The target was an HpcH/HpaI aldolase, possibly a single domain of the protein. The site was a helical, largely acidic surface, with nonpolar side chains set among its aspartates and glutamates.

Target sequence: MIGCDGKWAIHPSQIEIGNEVFAPDPEVAERAKRIVDAYAEAMDEGKGAVSVDGQMVDEATNKMAQDIVETAEAAGIL

The binder was an antibody Fv, numbered here sequentially along each chain.

Starting design: VH: QVKLVESGGGVVQPGRSLRLSCEASGFELQYFAMHWVRQAPGKGLEWVAVIKYTRSRKYYADSVKGRFTISRDNSKNTVFMQMDSLRAEDTAVYYCHRYFVNSRRASDYWGQGTLVTVSS VL: DIQMTQSPSTLSASVGDRVTITCRASQFISNNLAWYQQKPGKAPKLLIYKASSLMSGVPSRFSGSGSETHFTLTISSLQPDDVATYYCQEYSGLVWTFGQGTKVEIK

Predicted starting complex, target first:
């Protein structure tokens, strides 16, 4: 058994294996892409509210999604 | 209504620099990737560069890597391209371009372009 | 970078003719393919995205087909207003590539 809680089961080398360990998995990247695209479309239509997968999305969430998209693109996932 | 207006073109000698600007109106740059596309006189379209969103990651055609730098200033709603070490082959009309596509639609906006002539 | 090869380079046809322009990608691009029309002295105009989706306002005589690496633009009945240069463009990755263009003329 590695430790008392789950954080000790993660070796530092696994966390530091380049950007691949921290790159989002494909499902997260695809959802982030849907958010970014929906937000851009809504801005073109002059709408103030954006919904993705049945949930409202605010600008802070969009900016995090943009960051995820750019990271995933640079990693070759998107 | 979306508008893109390029400026900064002119005639320069090889080895010199120019800075192009693209002023956007009718939308906020922060939500869109922005591109430069060029066209040499009598020739086809050539994609040149893109700048992305939050992290402003940048990607270039091989023909301009190391010489051209795309940038943006969201507070001025303006995209720039710094063109260094210009060559005769860089002579072209330079278009600012906003392309957006998702599963349902696309939108496509171009400026009218700015002419860069590189000659002795 | 992906290479995009268009054929033919120049196409001359009569009004009413069916014309076909082909575009081939050097690698798989799925359906991430656009077609542009450009008339002299003007910026390009997007006709088709996702290989086959027609932009609003584009005449229905224009159509696109294909996937993966081989794509076509078809004008079912060429009109004088269709005299232009046509470009395919892939947008599958972060670096994009245009084909070299096809000039369409009326003979």
């Amino acid at each position: 058994m590695i430790g008392c809680d789950g954080k000790w089961a993660i070796h530092p080398s696994q966390i530091e294996i380049g950007n691949e360990v921290f790159a989002p998995d494909p499902e997260v990247a695809e959802r982030a892409k849907r958010i970014v695209d929906a937000y851009a479309e809504a801005m073109d239509e002059g709408k103030g509210a954006v919904s993705v997968d049945g949930q409202m999305v605010d600008e802070a969430t969009n900016k995090m999604a943009q960051d995820i998209v750019e990271t995933a693109e640079a990693a070759g996932i998107l | 209504q979306v508008k893109l207006v390029e400026s900064g073109g002119g005639v320069v000698q090889p080895g010199r620099s120019l800075r192009l600007s693209c002023e956007a109106s009718g939308f906020e740059l922060q939500y869109f990737a922005m591109h430069w596309v060029r066209q040499a006189p009598g020739k086809g379209l050539e994609w040149v560069a893109v700048i992305k969103y939050t992290r402003s990651r940048k990607y270039y055609a091989d023909s301009v890597k190391g010489r051209f730098t795309i940038s943006r200033d969201n507070s001025k709603n303006t995209v720039f391209m710094q063109m260094d070490s210009l060559r005769a082959e860089d002579t072209a009309v330079y278009y600012c371009h906003r392309y957006f596509v998702n599963s349902r639609r696309a939108s496509d906006y171009w400026g009218q372009g700015t002419l860069v002539t590189v000659s002795s | 970078d992906i290479q995009m090869t268009q054929s033919p380079s120049t196409l001359s046809a009569s009004v009413g003719d069916r014309v076909t322009i082909t575009c081939r990608a050097s690698q798989f691009i799925s359906n991430n393919l656009a077609w542009y029309q450009q008339k002299p002295g003007k910026a390009p105009k997007l006709l088709i995205y996702k290989a086959s989706s027609l932009m609003s306002g584009v005449p229905s005589r224009f159509s696109g087909s294909g996937s993966e690496t081989h794509f076509t633009l078809t004008i079912s009945s060429l009109q004088p207003d269709d005299v232009a240069t046509y470009y395919c463009q892939e947008y599958s990755g972060l670096v994009w590539t245009f084909g070299q263009g096809t000039k369409v003329e009326i003979k």

Below, binder residues are labelled VH or VL, and all other residues belong to the target. Each mutant was compared with the template, meaning the best design up to that point. All structures and outcomes were computed from models of the interface, and none was measured.

The first mutant combined VH Y31L, R98Q and F100I with VL L94F. VH Tyr31, in CDR-H1, had packed against Tyr39 and Met43 and hydrogen-bonded to Glu59. In CDR-H3, VH Arg98 had formed a salt bridge with Asp44, while VH Phe100 lay on Asp37, Ala40 and Glu41. VL Leu94, in CDR-L3, had rested on Glu73. Predicted binding was far weaker. No reliable pose emerged, so the loss could not be traced to any one replacement.

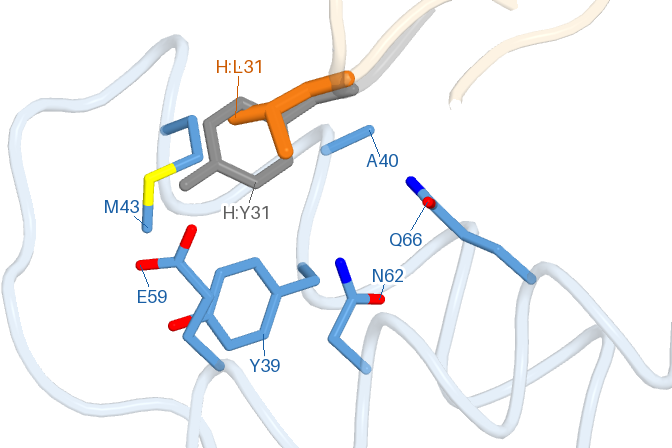
VH Y31L, laid onto the template's pose, is shown near Tyr39, Met43 and Glu59, with the old side chain gray, the new one orange and target residues blue. These views use one predicted model apiece and draw its polar contacts as dashes; only those that persist from model to model count as bonds in the text.

VH F32T, Y53L and F100Y were tried together. VH Phe32 had covered Ala40 and Asp44, and VH Phe100 the neighboring patch. VH Tyr53, in CDR-H2, had packed against Val36, Gln66 and Glu70, with a backbone hydrogen bond to Glu70. This mutant ranked far lower, and its placement on the target was uncertain. Losing two aromatic rings may have removed too much packing surface.

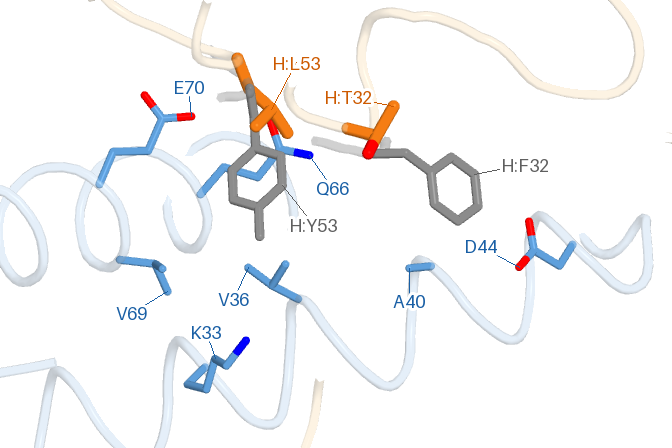
VH Y53L and F32T are shown with Val36, Ala40, Asp44, Gln66 and Glu70.

VH R55L replaced a CDR-H2 arginine that had packed on Asp67 and Glu70, formed a salt bridge with Asp67 and bonded to Glu70 through its backbone. Predicted binding improved, and the mutant became the template. Leucine kept the packing and the backbone bond without the salt bridge. Next door, VH Thr54 traded its hydrogen bond to Gln66 for one to the Asp67 backbone and settled against Lys63 and Gln66. Packing apparently mattered more here than charge, perhaps because an exposed salt bridge barely repays the cost of shedding water and immobilizing a flexible side chain.

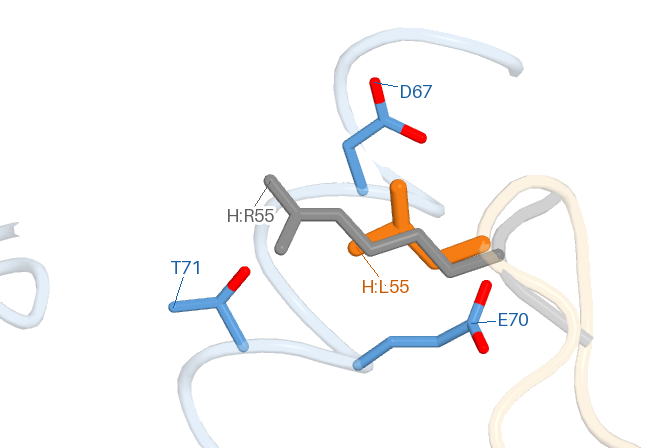
VH R55L is shown beside Asp67, Glu70 and Thr71.

The next mutant carried VH Y53Q, S56H, F100K and R105K. VH Tyr53 and Phe100 had made the aromatic contacts already described, VH Ser56 had a backbone bond to Glu70, and VH Arg105 had salt bridges to Glu41 and Glu45. The result was a large predicted loss. VH Gln53 no longer packed on Val36 or Glu70, VH His56 only grazed Glu70, and VH Lys105 kept the bridge to Glu41 alone. VH Lys100 paired with Asp37 but left Glu41. The new charge pair seemingly could not offset the contacts lost across both loops.

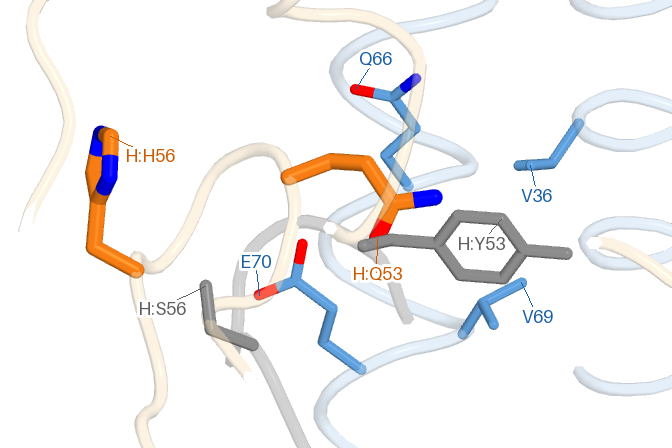
VH Y53Q and S56H are shown with Val36, Gln66, Val69 and Glu70.

VH E28N, T54G and N102S came next. VH Glu28 had no lasting contact with the target. VH Thr54 had packed on Lys63 and Gln66 and bonded to Asp67 and Glu70, while VH Asn102 had touched Asp37 and hydrogen-bonded to Glu41. The mutant ranked higher and was carried forward. VH Asn28 stayed clear of the target, VH Ser102 kept the asparagine's contacts, and VH Gly54 made backbone bonds to Gln66 and Glu70. VH Tyr53 reached Val69 but lost its backbone bond to Glu70. Glycine may have let the loop reseat, or removing a negative charge may have suited the acidic target, but these effects were not separated.

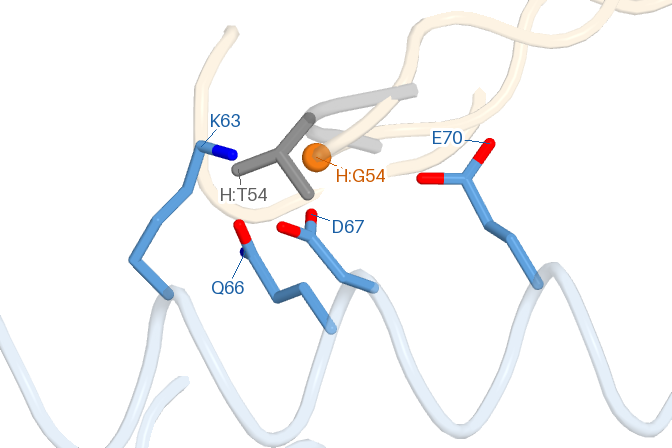
VH T54G is shown among Lys63, Gln66, Asp67 and Glu70.

VH G54I and R105Y were then combined with VL L94R. VH Gly54 had held Gln66 and Glu70 through its backbone, VH Arg105 had packed on Glu41 and paired with Glu45, and VL Leu94 had lain on Glu73. These replacements were predicted to impair binding severely. VH Ile54 packed on Lys63, Gln66 and Asp67 but made neither backbone bond, possibly because a β-branched side chain restricts the loop's shape. VH Tyr105 exchanged the salt bridge for a hydrogen bond to Asp44, and VL Arg94 bonded to the Ala74 backbone. CDR-H1 also lost contacts with Tyr39 and Asp44, so the cause may have been spread widely.

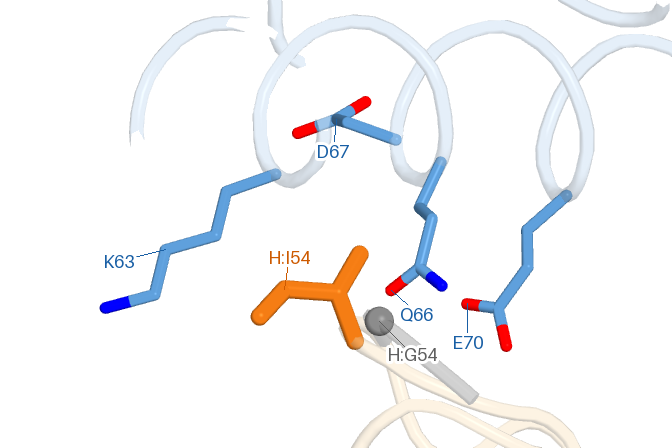
VH G54I is shown with Lys63, Gln66, Asp67 and Glu70.

VL L94Y, on its own, altered the leucine resting on Glu73. Predicted binding was greatly reduced. The tyrosine made almost no contact with Glu73, and VH Tyr53 lost its packing on Glu70. A bulky ring probably fitted this edge poorly and disturbed the seating of CDR-H2.

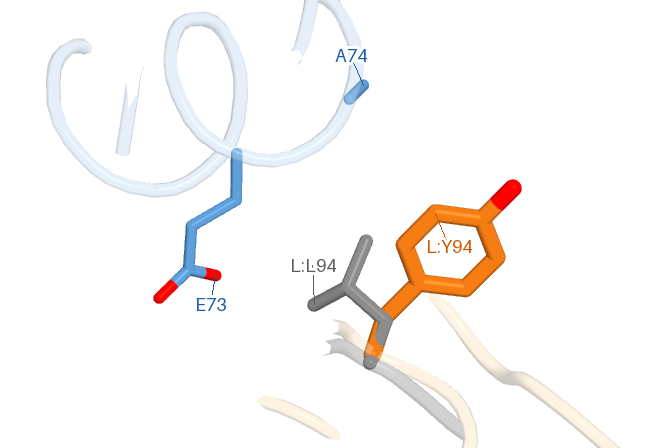
VL L94Y is shown next to Glu73 and Ala74.

Another single replacement, VH R104Y, changed a CDR-H3 arginine that had formed a salt bridge with Glu41. It ranked lower than the template. The tyrosine found no stable partner on the target, suggesting that this position depended on a long, positive side chain reaching the carboxylate.

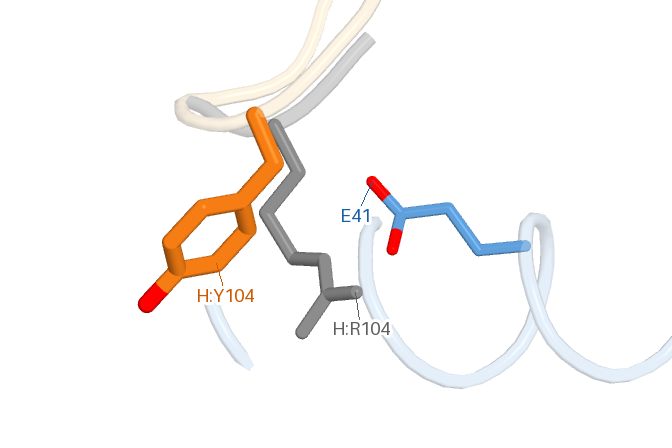
VH R104Y is shown with Glu41.

VH Y53A, V101K and R105H were joined with VL L94H. VH Tyr53 had spanned Val36, Gln66, Val69 and Glu70, whereas VH Val101 had only brushed Asp37. VH Arg105 had engaged Glu41 and Glu45, and VL Leu94 had touched Glu73. A large predicted loss followed, with no dependable model of the complex. Alanine could hardly fill the space of a tyrosine ring, although the other replacements may have contributed.

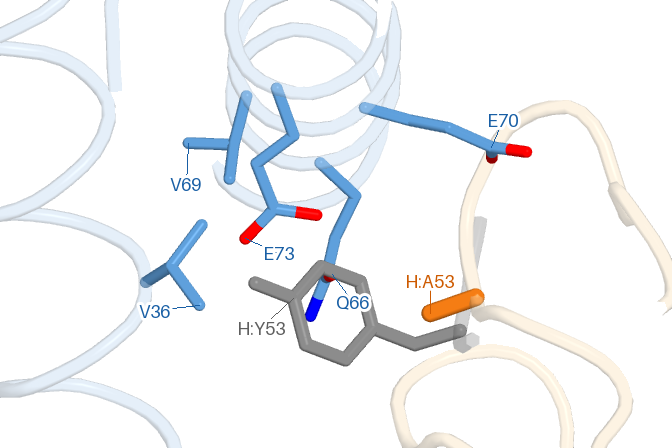
VH Y53A is shown with Val36, Gln66, Val69 and Glu70.

The following mutant brought together VH Y53H, G54A and R57Q with VL L94K. Besides the same VH Tyr53 and VL Leu94 packing, it involved the backbone bonds of VH Gly54 and the contacts of VH Arg57, which had bonded to Glu70 and lain along Glu70 and Ala74. Predicted binding was much weaker. The pose was too uncertain for contacts to explain why.

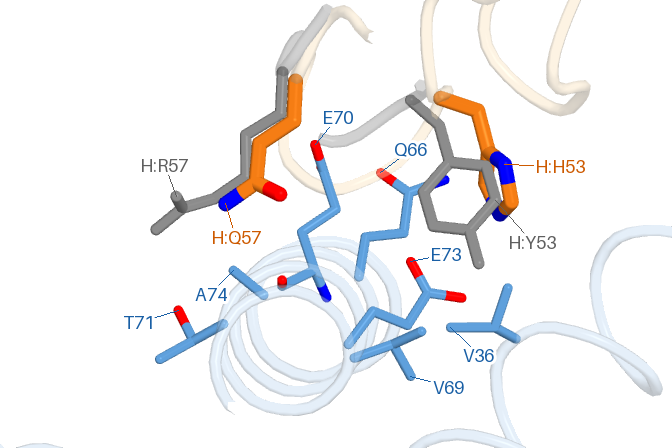
VH Y53H and R57Q, laid onto the template's pose, are shown with Val36, Gln66, Glu70 and Ala74.

VH Q30S, R57E and S103D were tested with VL G93S. VH Gln30 had a backbone bond to Gln66 and VH Arg57 had contacted Glu70 and Ala74, while VH Ser103 and VL Gly93 had no persistent contacts. The combination was predicted to impair binding. Both backbone bonds survived, but VH Glu57 no longer reached Ala74, and VH Asp103 and VL Ser93 remained off the target. Adding negative charge near an acidic surface was a plausible cause.

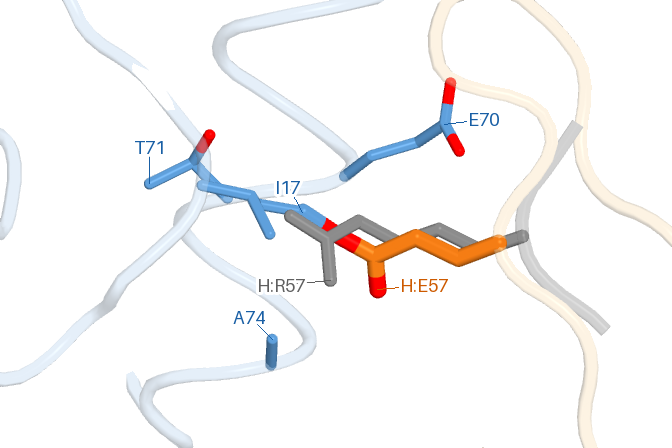
VH R57E is shown near Glu70, Thr71 and Ala74.

Next came VH Y31F, A33D, L55E and F100W. VH Tyr31 had contacted Tyr39, Met43 and Glu59, and VH Ala33 had no regular partner. VH Leu55 had packed on Asp67 and Glu70, and VH Phe100 on Asp37, Ala40 and Glu41. The mutant ranked far lower. VH Phe31 kept its packing but lacked the hydroxyl for Glu59, and VH Asp33 made no stable contact. VH Trp100 kept its packing and added a hydrogen bond to Asp37. VH Glu55 lost the leucine's contacts and sat close to Asp67, where repulsion may have helped pull VH Tyr53 off Val69 and Glu70.

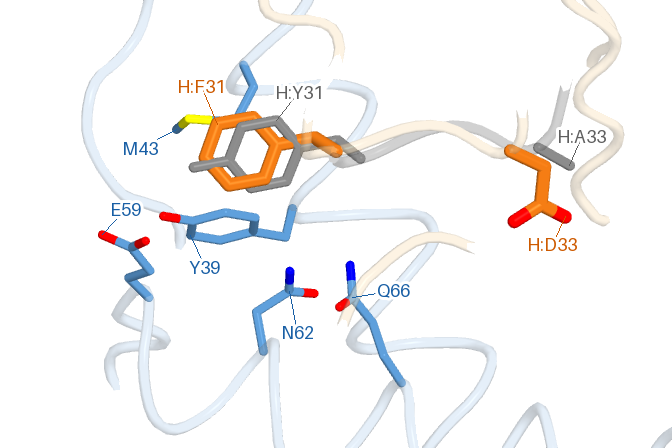
VH Y31F and A33D are shown with Tyr39, Met43, Glu59 and Gln66.

VH S56H was then made alone, at a serine whose backbone had bonded to Glu70. Predicted binding was essentially unchanged, and the template was retained. Histidine kept that bond, though VH Gly54 lost its bond to Gln66. Because this position worked through its main chain, the side chain seemed to matter little, and it probably had not driven the earlier loss in which it took part.

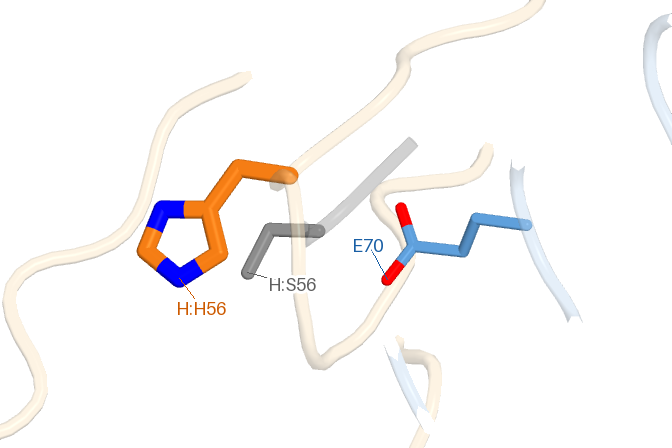
VH S56H is shown beside Glu70.

VH L55R, F100Y and S107N restored the original arginine in place of the leucine on Asp67 and Glu70, added a hydroxyl to the ring over Ala40, and changed a serine that had scarcely reached Asp44. Predicted binding was far weaker. VH Tyr100 gained hydrogen bonding to Asp37, VH Asn107 bonded to Asp44, and VH Arg57 paired with Glu70. However, VH Arg55 kept only its backbone bond, and VH Tyr53 came away from Val69 and Glu70. The added polar contacts apparently did not make up for looser CDR-H2 packing.

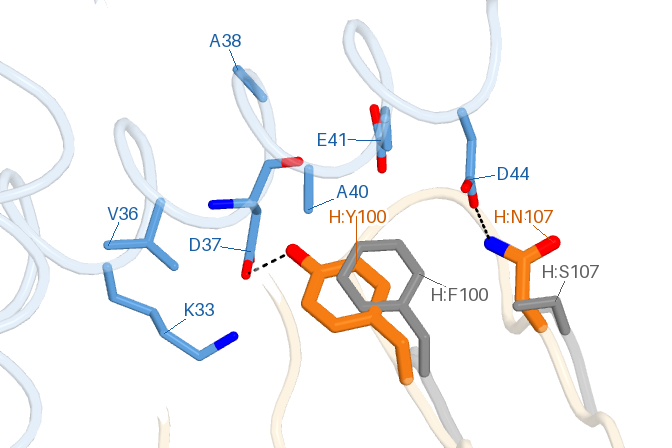
VH F100Y and S107N are shown with Asp37, Ala40, Glu41 and Asp44.

A further mutant carried VH G54H, L55M, R98K and R105H. VH Gly54 had bonded to Gln66 and Glu70, VH Leu55 had packed on Asp67 and Glu70, VH Arg98 had paired with Asp44, and VH Arg105 had engaged Glu41 and Glu45. The outcome was a predicted gain, making this the template. Unlike isoleucine, VH His54 kept the backbone bonds while packing on Lys63, Gln66 and Asp67, and it also hydrogen-bonded to Asp67. VH Met55 and Lys98 preserved their predecessors' contacts, and VH Phe32 reached Met43. VH His105 packed on Glu41 and Asp44 and bonded to Asp44, much as tyrosine had in a losing mutant. The extra contacts of VH His54 offered a likely explanation, though no replacement was isolated.

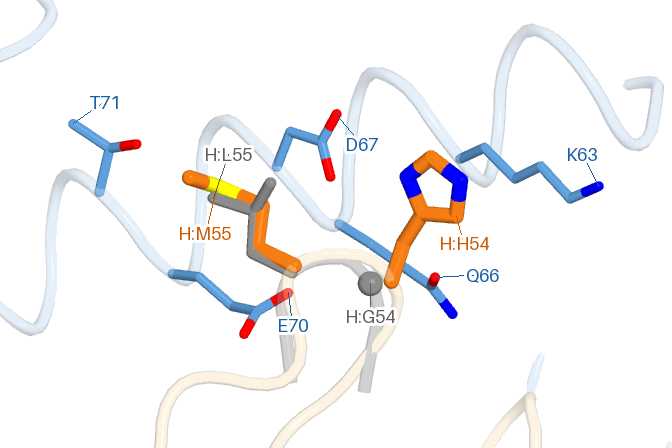
VH G54H and L55M are shown with Lys63, Gln66, Asp67 and Glu70.

That mutant was the best overall and ranked far higher than the starting design, with a confidently predicted interface. Its net replacements were VH E28N, T54H, R55M, R98K, N102S and R105H.

Final design: VH: QVKLVESGGGVVQPGRSLRLSCEASGFNLQYFAMHWVRQAPGKGLEWVAVIKYHMSRKYYADSVKGRFTISRDNSKNTVFMQMDSLRAEDTAVYYCHKYFVSSRHASDYWGQGTLVTVSS VL: DIQMTQSPSTLSASVGDRVTITCRASQFISNNLAWYQQKPGKAPKLLIYKASSLMSGVPSRFSGSGSETHFTLTISSLQPDDVATYYCQEYSGLVWTFGQGTKVEIK

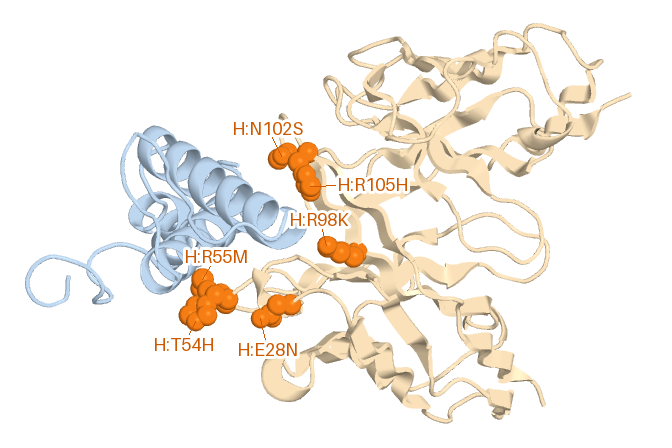
The final complex is shown with the target pale blue, the binder pale orange and the side chains that differ from the start as orange spheres.

The predictions favored aromatic packing across this site: VH Tyr31 on Tyr39 and Met43, VH Phe32 and Phe100 around Ala40, and VH Tyr53 against Val36, Gln66 and Glu70. Every mutant that altered these rings ranked far lower, though always with other replacements present. In CDR-H2, the models favored backbone bonds to Glu70, a residue such as histidine at VH 54 that preserved them while adding contacts, and a nonpolar leucine or methionine at VH 55. VH 56 tolerated serine or histidine.

Positive charge was favored at particular positions: arginine at VH 104 for Glu41, and arginine or lysine at VH 98 for Asp44. VH Lys52, paired with Glu73, was never varied. The best design also kept VH Arg57 along Glu70 and Ala74, and used VH Ser102 and His105 to hydrogen-bond to Glu41 and Asp44. The predictions argued against new acidic residues facing the site, a charged side chain at VH 55, replacing the leucine at VL 94 (most clearly with tyrosine), and gaining hydrogen bonds at the expense of close packing.